# What Makes a Binder Fit: SRPBCC Family Protein from Actinokineospora

The target is an SRPBCC family protein from Actinokineospora.

Target sequence: MTSHQYEAPVDLPAEQLFRYVADPANLPRFLTVVSEARATAPDRVQVTADVDGHHSEVEARFSTDEATRTIRWGSPGHDEYHGEFVVHEVAVDSSRVVVQLSTPHDDGNVERELAEAVAALTQGAAAQTDAERADQQDGWAG

Starting binder sequence: RERERESDRKELFERYAFRLFELLLELRKNGKISSEDAFSYFFLLQLLLAANDDDGDDDNIEILKALIEKLEKQ

The two are predicted to dock like this:
């Protein structure tokens, strides 16, 4: 079991980025194997996975802490198999994210893959925010 | 006996988890899957590992097997 960490700047307000990643309803947007996810408790989600005709539900730990803008998944008390996504405010319109992910074994490519995944996730968060702002303008016009 | 079955199940689950992780890294290295797909499979793997500790659900092993089978056909 090996822990990996990646940090990156993100050109989004910290609260907007955090709310995007923290909302279980958004999980299918950036977790392609997930077809549906919903909170079942403050620290649990039920995730529906669709893998080649296998439609299975997994209840797992997924928790958020608004005070620290931290999202954790997997087993927070189990150091070997968990993930953590922390959003730090740098300025009103910019953030720094810190992602930690544990893996079954060490591999030199994990941090590079994590960097690419974070870049894609933050790009999706930016696109979602723009779409929500456009809808609000349209709603005002109606 | 219960402890023996739990140990065997945990070992089997960990073997599939290790194999899935290796396969995901290989497919990423070869450009066969996107970084988004790889991350989503890692996320699901971590959820399954966390869910497997107390419930010992054979369905979680079958999910891993199905995912490995799908990805091996890439």
């Amino acid at each position: 079991m090996t822990s990996h960490q990646y940090e990156a700047p993100v050109d989004l307000p910290a609260e907007q980025l955090f709310r995007y990643v923290a909302d279980p309803a958004n999980l299918p947007r950036f977790l392609t194997v997930v077809s549906e996810a919903r909170a079942t408790a403050p620290d649990r989600v039920q995730v529906t996975a669709d893998v080649d005709g296998h439609h299975s539900e997994v209840e797992a730990r997924f928790s958020t802490d608004e005070a620290t803008r931290t999202i954790r998944w997997g087993s927070p008390g189990h150091d070997e198999y968990h993930g953590e996504f922390v959003v730090h405010e740098v300025a009103v319109d910019s953030s720094r994210v810190v992602v930690q992910l544990s893996t079954p074994h060490d591999d030199g490519n994990v941090e590079r893959e994590l960097a690419e995944a974070v870049a894609a996730l933050t790009q999706g968060a930016a696109a979602q925010t723009d779409a929500e702002r456009a809808d609000q303008q349209d709603g005002w016009a109606g | 006996r219960e402890r023996e079955r739990e140990s065997d199940r945990k070992e089997l689950f960990e073997r599939y988890a290790f194999r899935l992780f290796e396969l995901l890294l290989e497919l990423r290295k070869n450009g066969k899957i996107s970084s988004e797909d790889a991350f989503s499979y890692f996320f699901l793997l971590q959820l399954l590992l966390a869910a497997n500790d107390d419930d010992g659900d054979d369905d979680n092993i079958e999910i891993l097997k199905a995912l490995i089978e799908k990805l091996e056909k890439q």

Every structure and every binding outcome below is computed from modelled complexes of the two chains; none is measured.

1. Estimate whether L67N, a change in the binder's third helix, improves, impairs, or maintains binding. It likely impairs binding, and by a large margin, so the starting design remains the running best. There, the binder's L67 packs against V51 on a target strand, one nonpolar side chain against another. With N67, the model no longer settles on a pose whose contacts can be trusted. A likely reason is that asparagine's polar amide is a poor partner for valine.

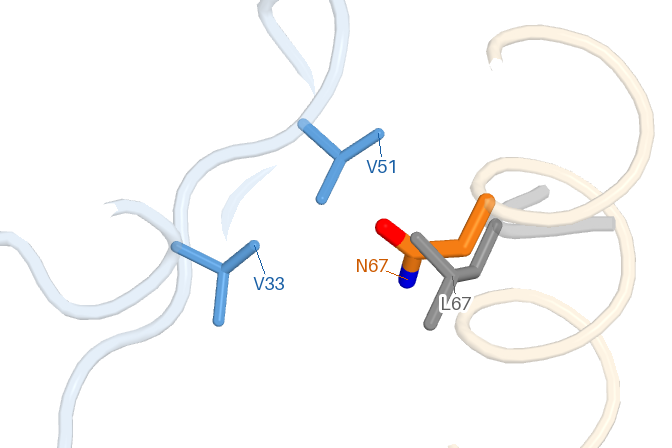
Close-up of L67N beside target residues V33 and V51, with the old side chain in gray, the new one in orange and the target in blue. These views use one predicted model apiece and draw its polar contacts as dashes; a bond that most other predictions lack is treated as absent in the text.

2. True or false: the L25N/E36R/F43L variant, with one change in helix 1 and two in helix 2, binds the target less tightly than the running best does. True, it is predicted to bind less tightly, and none of the three is kept. Before the changes, L25 packs on the target's D107, E36 makes only a marginal contact with F30, and F43 sits against L31 and W73. Afterward, no reliable contacts can be read at any of the three. Losing the aromatic ring at 43 may hurt, but the changes come together, so the blame can't be assigned.

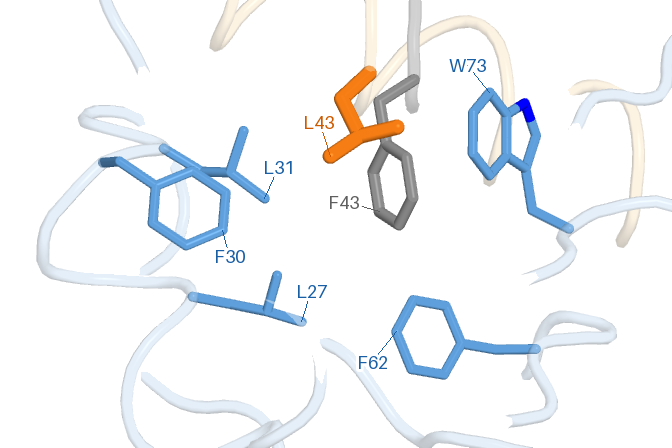
Close-up of F43L, with target residues L27, F30, L31, F62 and W73.

3. I'm curious, and would appreciate your insight, about whether S35I, near the start of helix 2, leaves the target bound more firmly than the running best does. No, far less firmly, according to the prediction, and S35 stays. This small serine rests against E116 on a target helix. With I35 in its place, the model offers no dependable pose. Isoleucine is both bulkier and greasier, which probably suits a spot beside an acidic side chain badly.

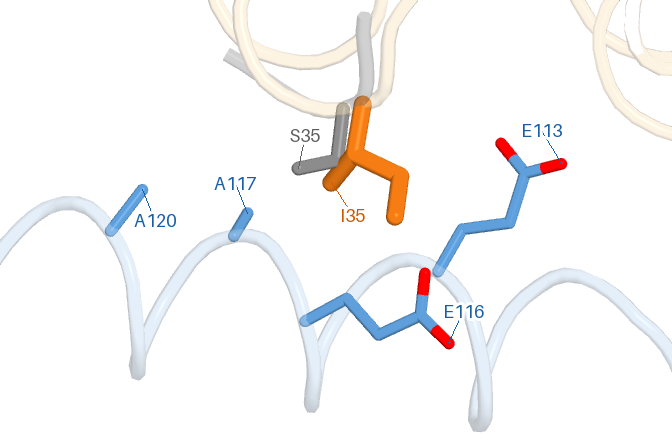
Close-up of S35I, with target residues E113, E116, A117 and A120.

4. Were the binder to carry E36Q/F42R/L44F, all in helix 2, how would it fare against the target relative to the running best? Likely better, so all three changes are carried forward. Q36 now hydrogen-bonds to the backbone of the target's F30, packs on A120, and uses its own backbone to reach E116. At 42, phenylalanine's packing on L101 gives way to an arginine salt bridge with E113. At 44, the larger phenylalanine keeps leucine's contacts with V33 and A49 and adds V47 and V58. Some contacts elsewhere are lost, including the binder's F21 with T103 and V110. Opposite charge at 42 and added nonpolar surface at 44 both look favorable, though this round can't divide the credit.

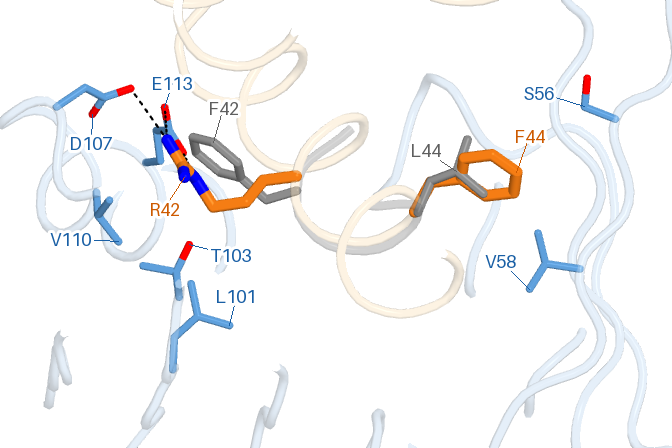
Close-up of L44F and F42R, with target residues S56, V58, L101, T103, D107, V110 and E113.

5. Does E14W, in helix 1, strengthen the binding of the binder to the target? No, binding is predicted to get weaker, and E14 is kept. The glutamate only grazes the target's Y81, whereas W14 packs on it properly. F18 also gains P104, and S35 gains a hydrogen bond to E116. Against that, S40 loses its packing on V33. The contacts don't really explain the result; they show only that a new aromatic contact need not bring a net gain.

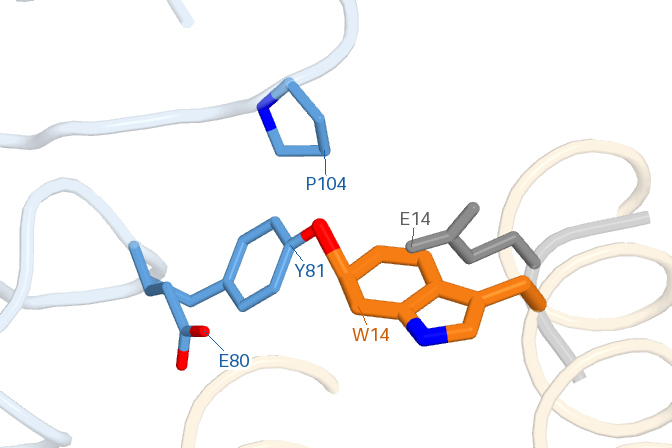
Close-up of E14W, with target residues E80, Y81 and P104.

6. Rate F43W, in the middle of helix 2, as positive, negative, or null for affinity. Null, most likely, so the running best keeps F43. The phenylalanine packs on the target's L31 and W73. The tryptophan holds both and also reaches L27, V34, V47 and F62. Phenylalanine may already satisfy this nonpolar pocket well enough that a larger aromatic side chain adds contacts without a predicted benefit.

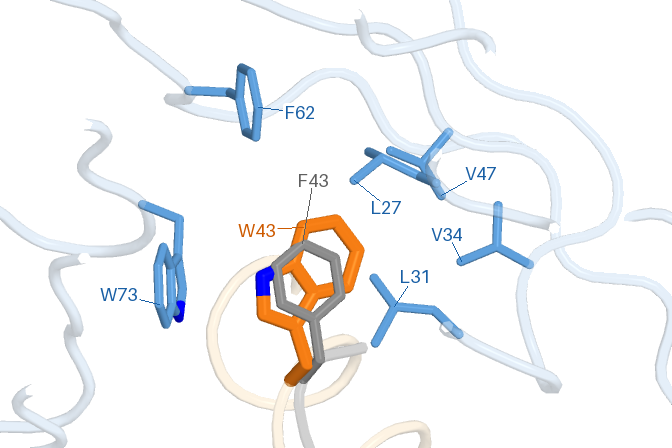
Close-up of F43W, with target residues L27, L31, V34, V47, F62 and W73.

7. Estimate whether S35G, near the start of helix 2, improves, impairs, or maintains binding. It likely improves binding, and G35 joins the running best. The serine packs on the target's E113 and E116; the glycine instead makes a backbone hydrogen bond to E116. Nearby, the binder's R28 gains a salt bridge with E116, while F39 picks up W73 and L101 but gives up E113. L25 also lets go of D107. The smallest residue probably suits this tight spot by the target helix, in keeping with the poor showing of bulky isoleucine here.

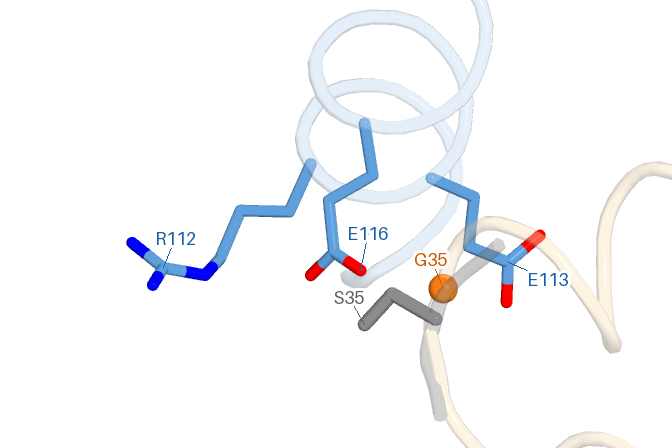
Close-up of S35G, with target residues R112, E113 and E116.

8. True or false: the Y41Q/L48Q/K70E variant, with two changes in helix 2 and one in helix 3, binds the target less tightly than the running best does. True, it is predicted to bind far less tightly, and all three changes are dropped. Q41 still packs on the target's V33, and Q48 on V58, but each now sets a polar side chain against a valine. K70 loses its salt bridge with D52, and E70 leaves two negative charges close together. All of this could plausibly hurt, yet the round doesn't show which change matters most.

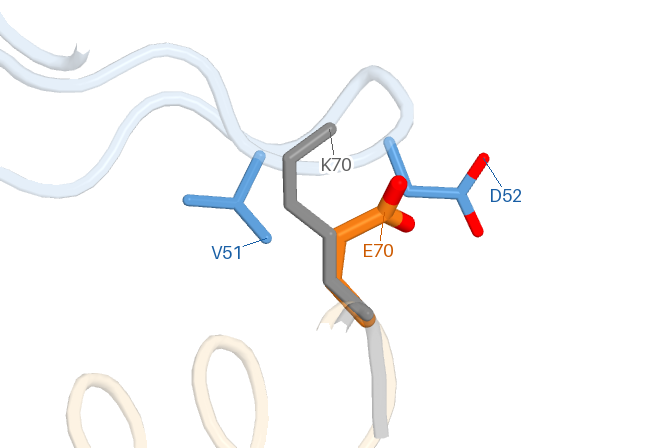
Close-up of K70E, with target residues V51 and D52.

9. I'm curious, and would appreciate your insight, about whether F21I, in helix 1, leaves the target bound more firmly than the running best does. No, just as firmly, by the model's estimate, and F21 stays. The phenylalanine packs on the target's P104, while the isoleucine touches Y81 and H105 instead. R28 gives up its packing on E113. Both side chains are nonpolar, which may be all this edge of the interface asks for.

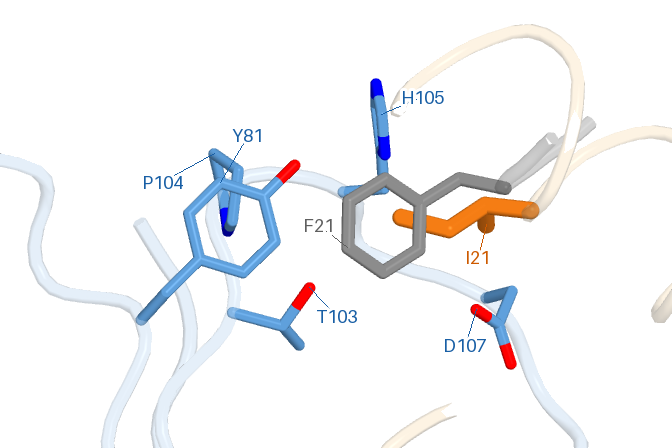
Close-up of F21I, with target residues Y81, T103, P104, H105 and D107.

10. Were the binder to carry K73Q, near the end of helix 3, how would it fare against the target relative to the running best? Likely on par with it, and K73 remains. The lysine has no lasting contact with the target, and the glutamine only brushes D52. With so little touching the target either way, a small effect is what one would expect.

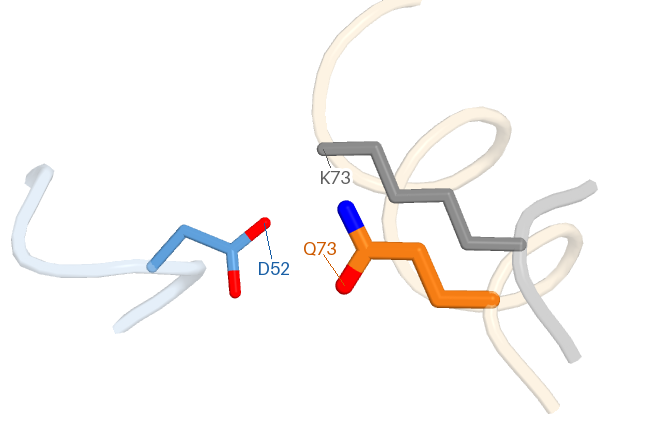
Close-up of K73Q, with target residue D52.

11. Does R42N, in helix 2, strengthen the binding of the binder to the target? No, binding is predicted to get weaker, so the running best keeps R42. The arginine forms a salt bridge with the target's E113. The asparagine, shorter and uncharged, makes only faint contact with E113 and L101, and S40 loses its packing on V33. Losing the opposite charge is the likeliest cause, and this time position 42 is tested alone.

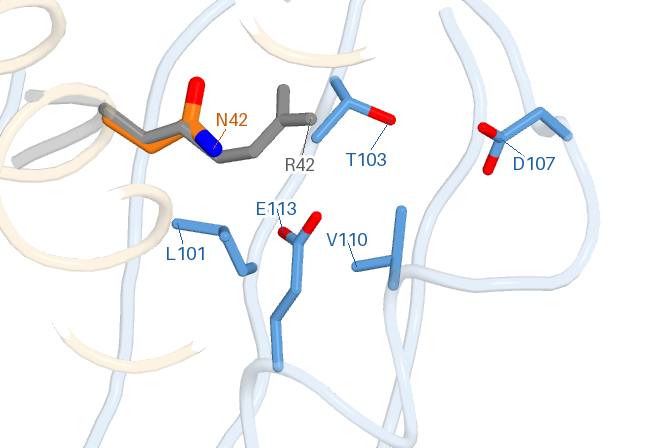
Close-up of R42N, with target residues L101, T103, D107, V110 and E113.

12. Rate F44I, in helix 2, as positive, negative, or null for affinity. Negative, most likely, and F44 stays. The phenylalanine covers the target's V33, V47, A49 and V58, whereas the isoleucine keeps only V33 and adds V34. Elsewhere, L25 regains D107, but R28 loses packing on E113 and F39 loses L101. Isoleucine is nonpolar too, so the shortfall probably lies in its smaller size.

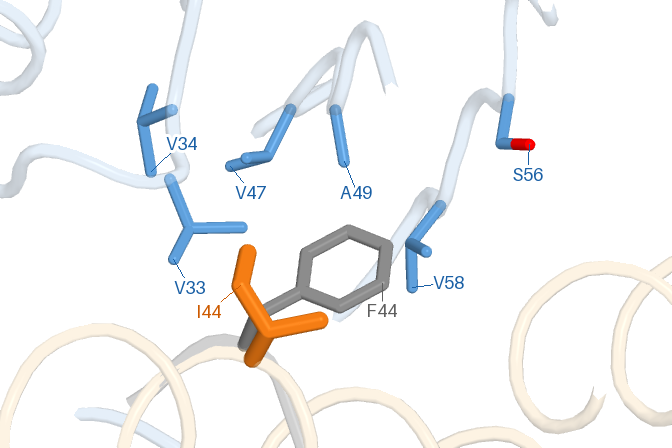
Close-up of F44I, with target residues V33, V34, V47, A49, S56 and V58.

13. Estimate whether F39R, in helix 2, improves, impairs, or maintains binding. It likely impairs binding severely, and F39 is retained. This phenylalanine sits among the target's L31, W73, L101, L114 and A117. The arginine keeps only A117, and the whole binder shifts in the model. G35 loses its backbone hydrogen bond to E116, among other contacts. A charged side chain is probably out of place in so nonpolar a pocket.

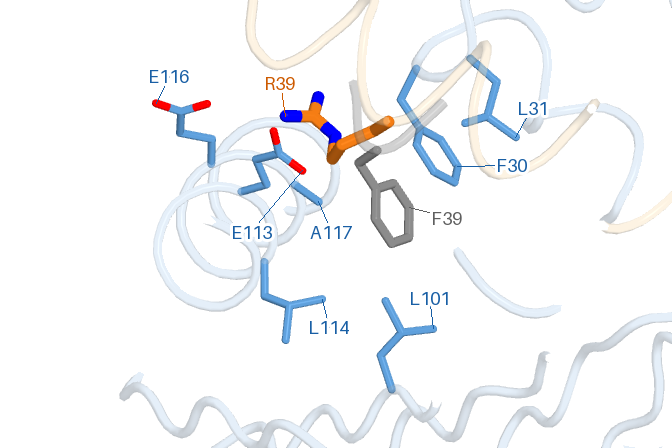
Close-up of F39R, with target residues F30, L31, L101, E113, L114, E116 and A117.

14. True or false: the L67I variant, changed in helix 3, binds the target less tightly than the running best does. False; binding is predicted to be roughly equal, and L67 stays. Leucine and isoleucine both pack on the target's V51. Contacts elsewhere are reshuffled, with R28 losing its salt bridge to E113 and F39 gaining contact with that same residue. Two nonpolar side chains of similar size are likely interchangeable here, unlike the asparagine tried earlier.

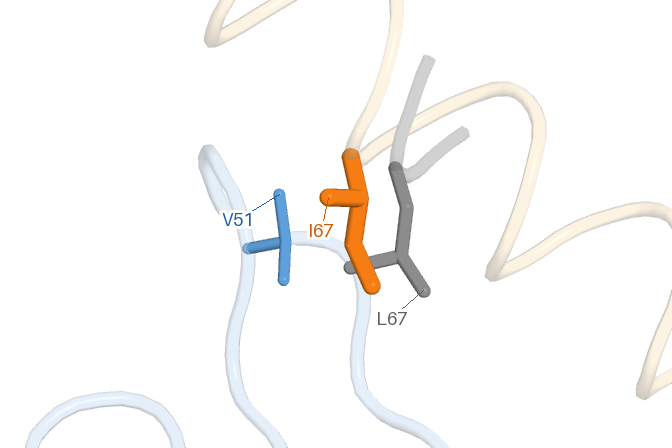
Close-up of L67I, with target residue V51.

15. I'm curious, and would appreciate your insight, about whether A50G, toward the end of helix 2, leaves the target bound more firmly than the running best does. No, less firmly, the prediction says, and A50 is kept. The alanine packs on the target's G74 and S75, while the glycine barely reaches S75. L25 gains D107, which evidently doesn't make up the difference. Alanine's methyl group is small, but losing it probably costs useful packing.

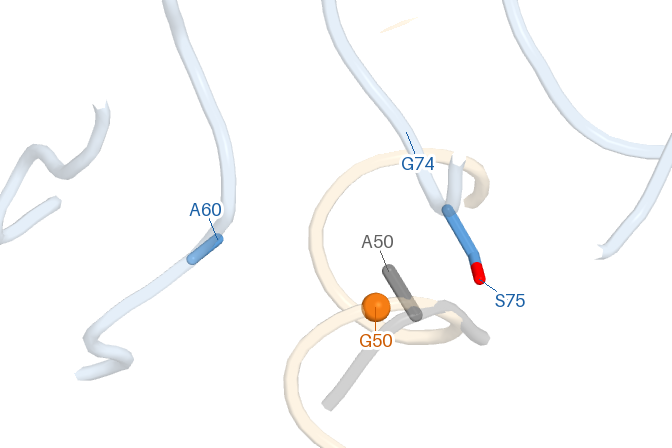
Close-up of A50G, with target residues A60, G74 and S75.

16. Were the binder to carry I63F, in helix 3, how would it fare against the target relative to the running best? Likely better, and F63 is carried forward. The isoleucine packs only on the target's S56; the phenylalanine also reaches A49, D50, V51 and H54. The gain comes even though R28 loses its salt bridge with E113 and Q36 its backbone hydrogen bond to E116. The larger aromatic side chain probably helps by covering more of the target strands.

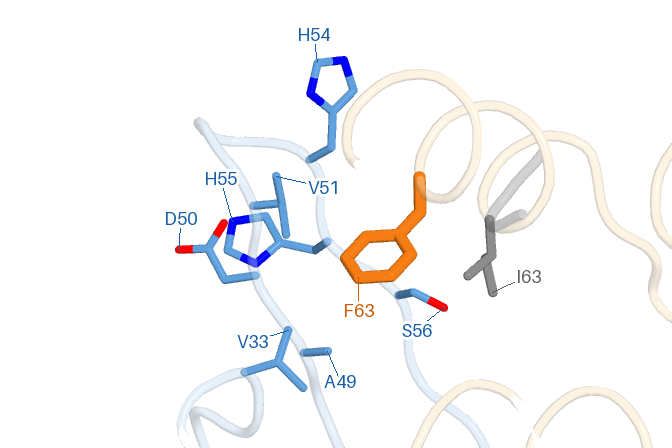
Close-up of I63F, with target residues V33, A49, D50, V51, H54, H55 and S56.

17. Does D53E, in the loop after helix 2, strengthen the binding of the binder to the target? No, binding is predicted to get much weaker, and D53 stays. The aspartate has no steady contact with the target. The glutamate gains a hydrogen bond to S75 but brings its negative charge close to D79. The binder also shifts, and F21 loses both P104 and H105. Like charges may contribute, but the contacts don't fully account for so large a drop.

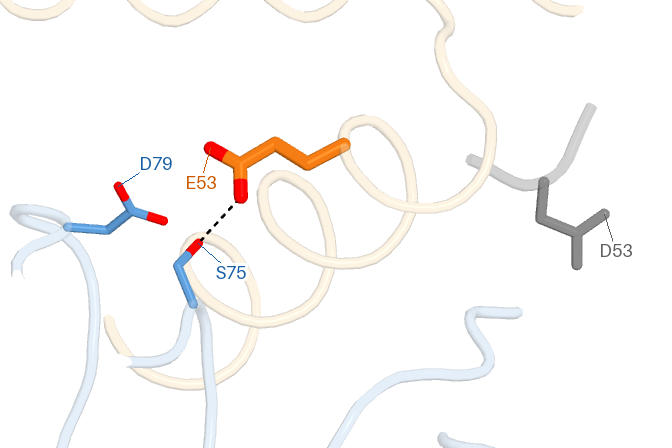
Close-up of D53E, with the old binder laid onto the new pose and target residues S75 and D79.

18. Rate L25D, in helix 1, as positive, negative, or null for affinity. Null, most likely, so L25 is kept. Leucine and aspartate both pack on the target's H105 and D107. The aspartate puts like charge near D107, yet the prediction hardly moves; the neighboring histidine may offset some of that repulsion.

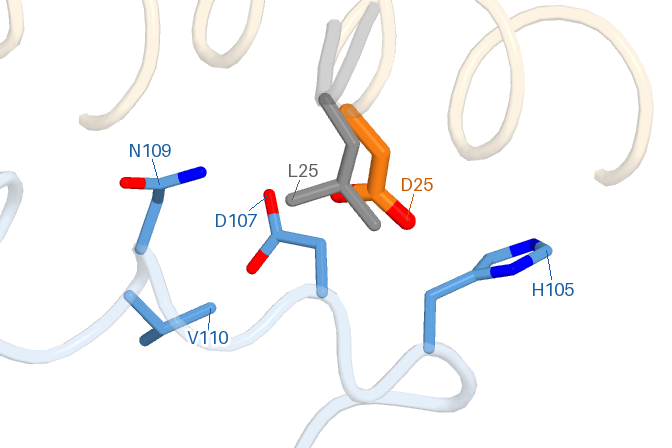
Close-up of L25D, with target residues H105, D107, N109 and V110.

The overall best is therefore the design from round 16, which carries S35G/E36Q/F42R/L44F/I63F and is predicted to bind far better than the starting design.

Final binder sequence: RERERESDRKELFERYAFRLFELLLELRKNGKISGQDAFSYRFFLQLLLAANDDDGDDDNIEFLKALIEKLEKQ

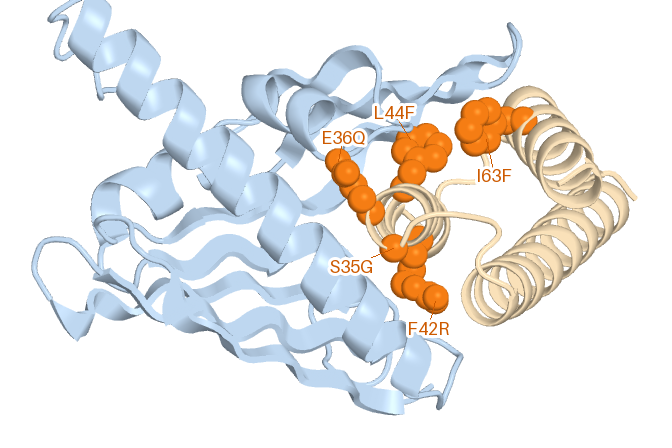
The whole final complex, with the target in pale blue, the binder in pale orange and the side chains that differ from the start shown as orange spheres.

What does this target want from a binder? The predictions favor a nonpolar face on helices 2 and 3, laid against the target's strands and the nonpolar side of its helix. Positions 44 and 63 do best with phenylalanine, and 39 needs to stay nonpolar rather than take a charge. Position 43 accepts phenylalanine or tryptophan; leucine is doubtful, having been tried only alongside other changes. Position 67 takes leucine or isoleucine but not asparagine, and position 50 favors alanine over glycine.

Beside the target's acidic E113 and E116, the predictions favor arginine at 42 and a very small residue, ideally glycine, at 35. Glutamine at 36 arrives in a helpful set but is never tested alone. Keeping Y41, L48 and K70 also seems prudent, though their replacements fail only as a group.

Positions 21, 25 and 73 tolerate the single changes tried, so they offer little to gain so far. What to avoid is bulk at 35, charge at 39, and glutamate at 53, even though the last is hard to explain. Extra contacts alone are a poor guide: tryptophan at 14 and at 43 both add some, and neither is predicted to help.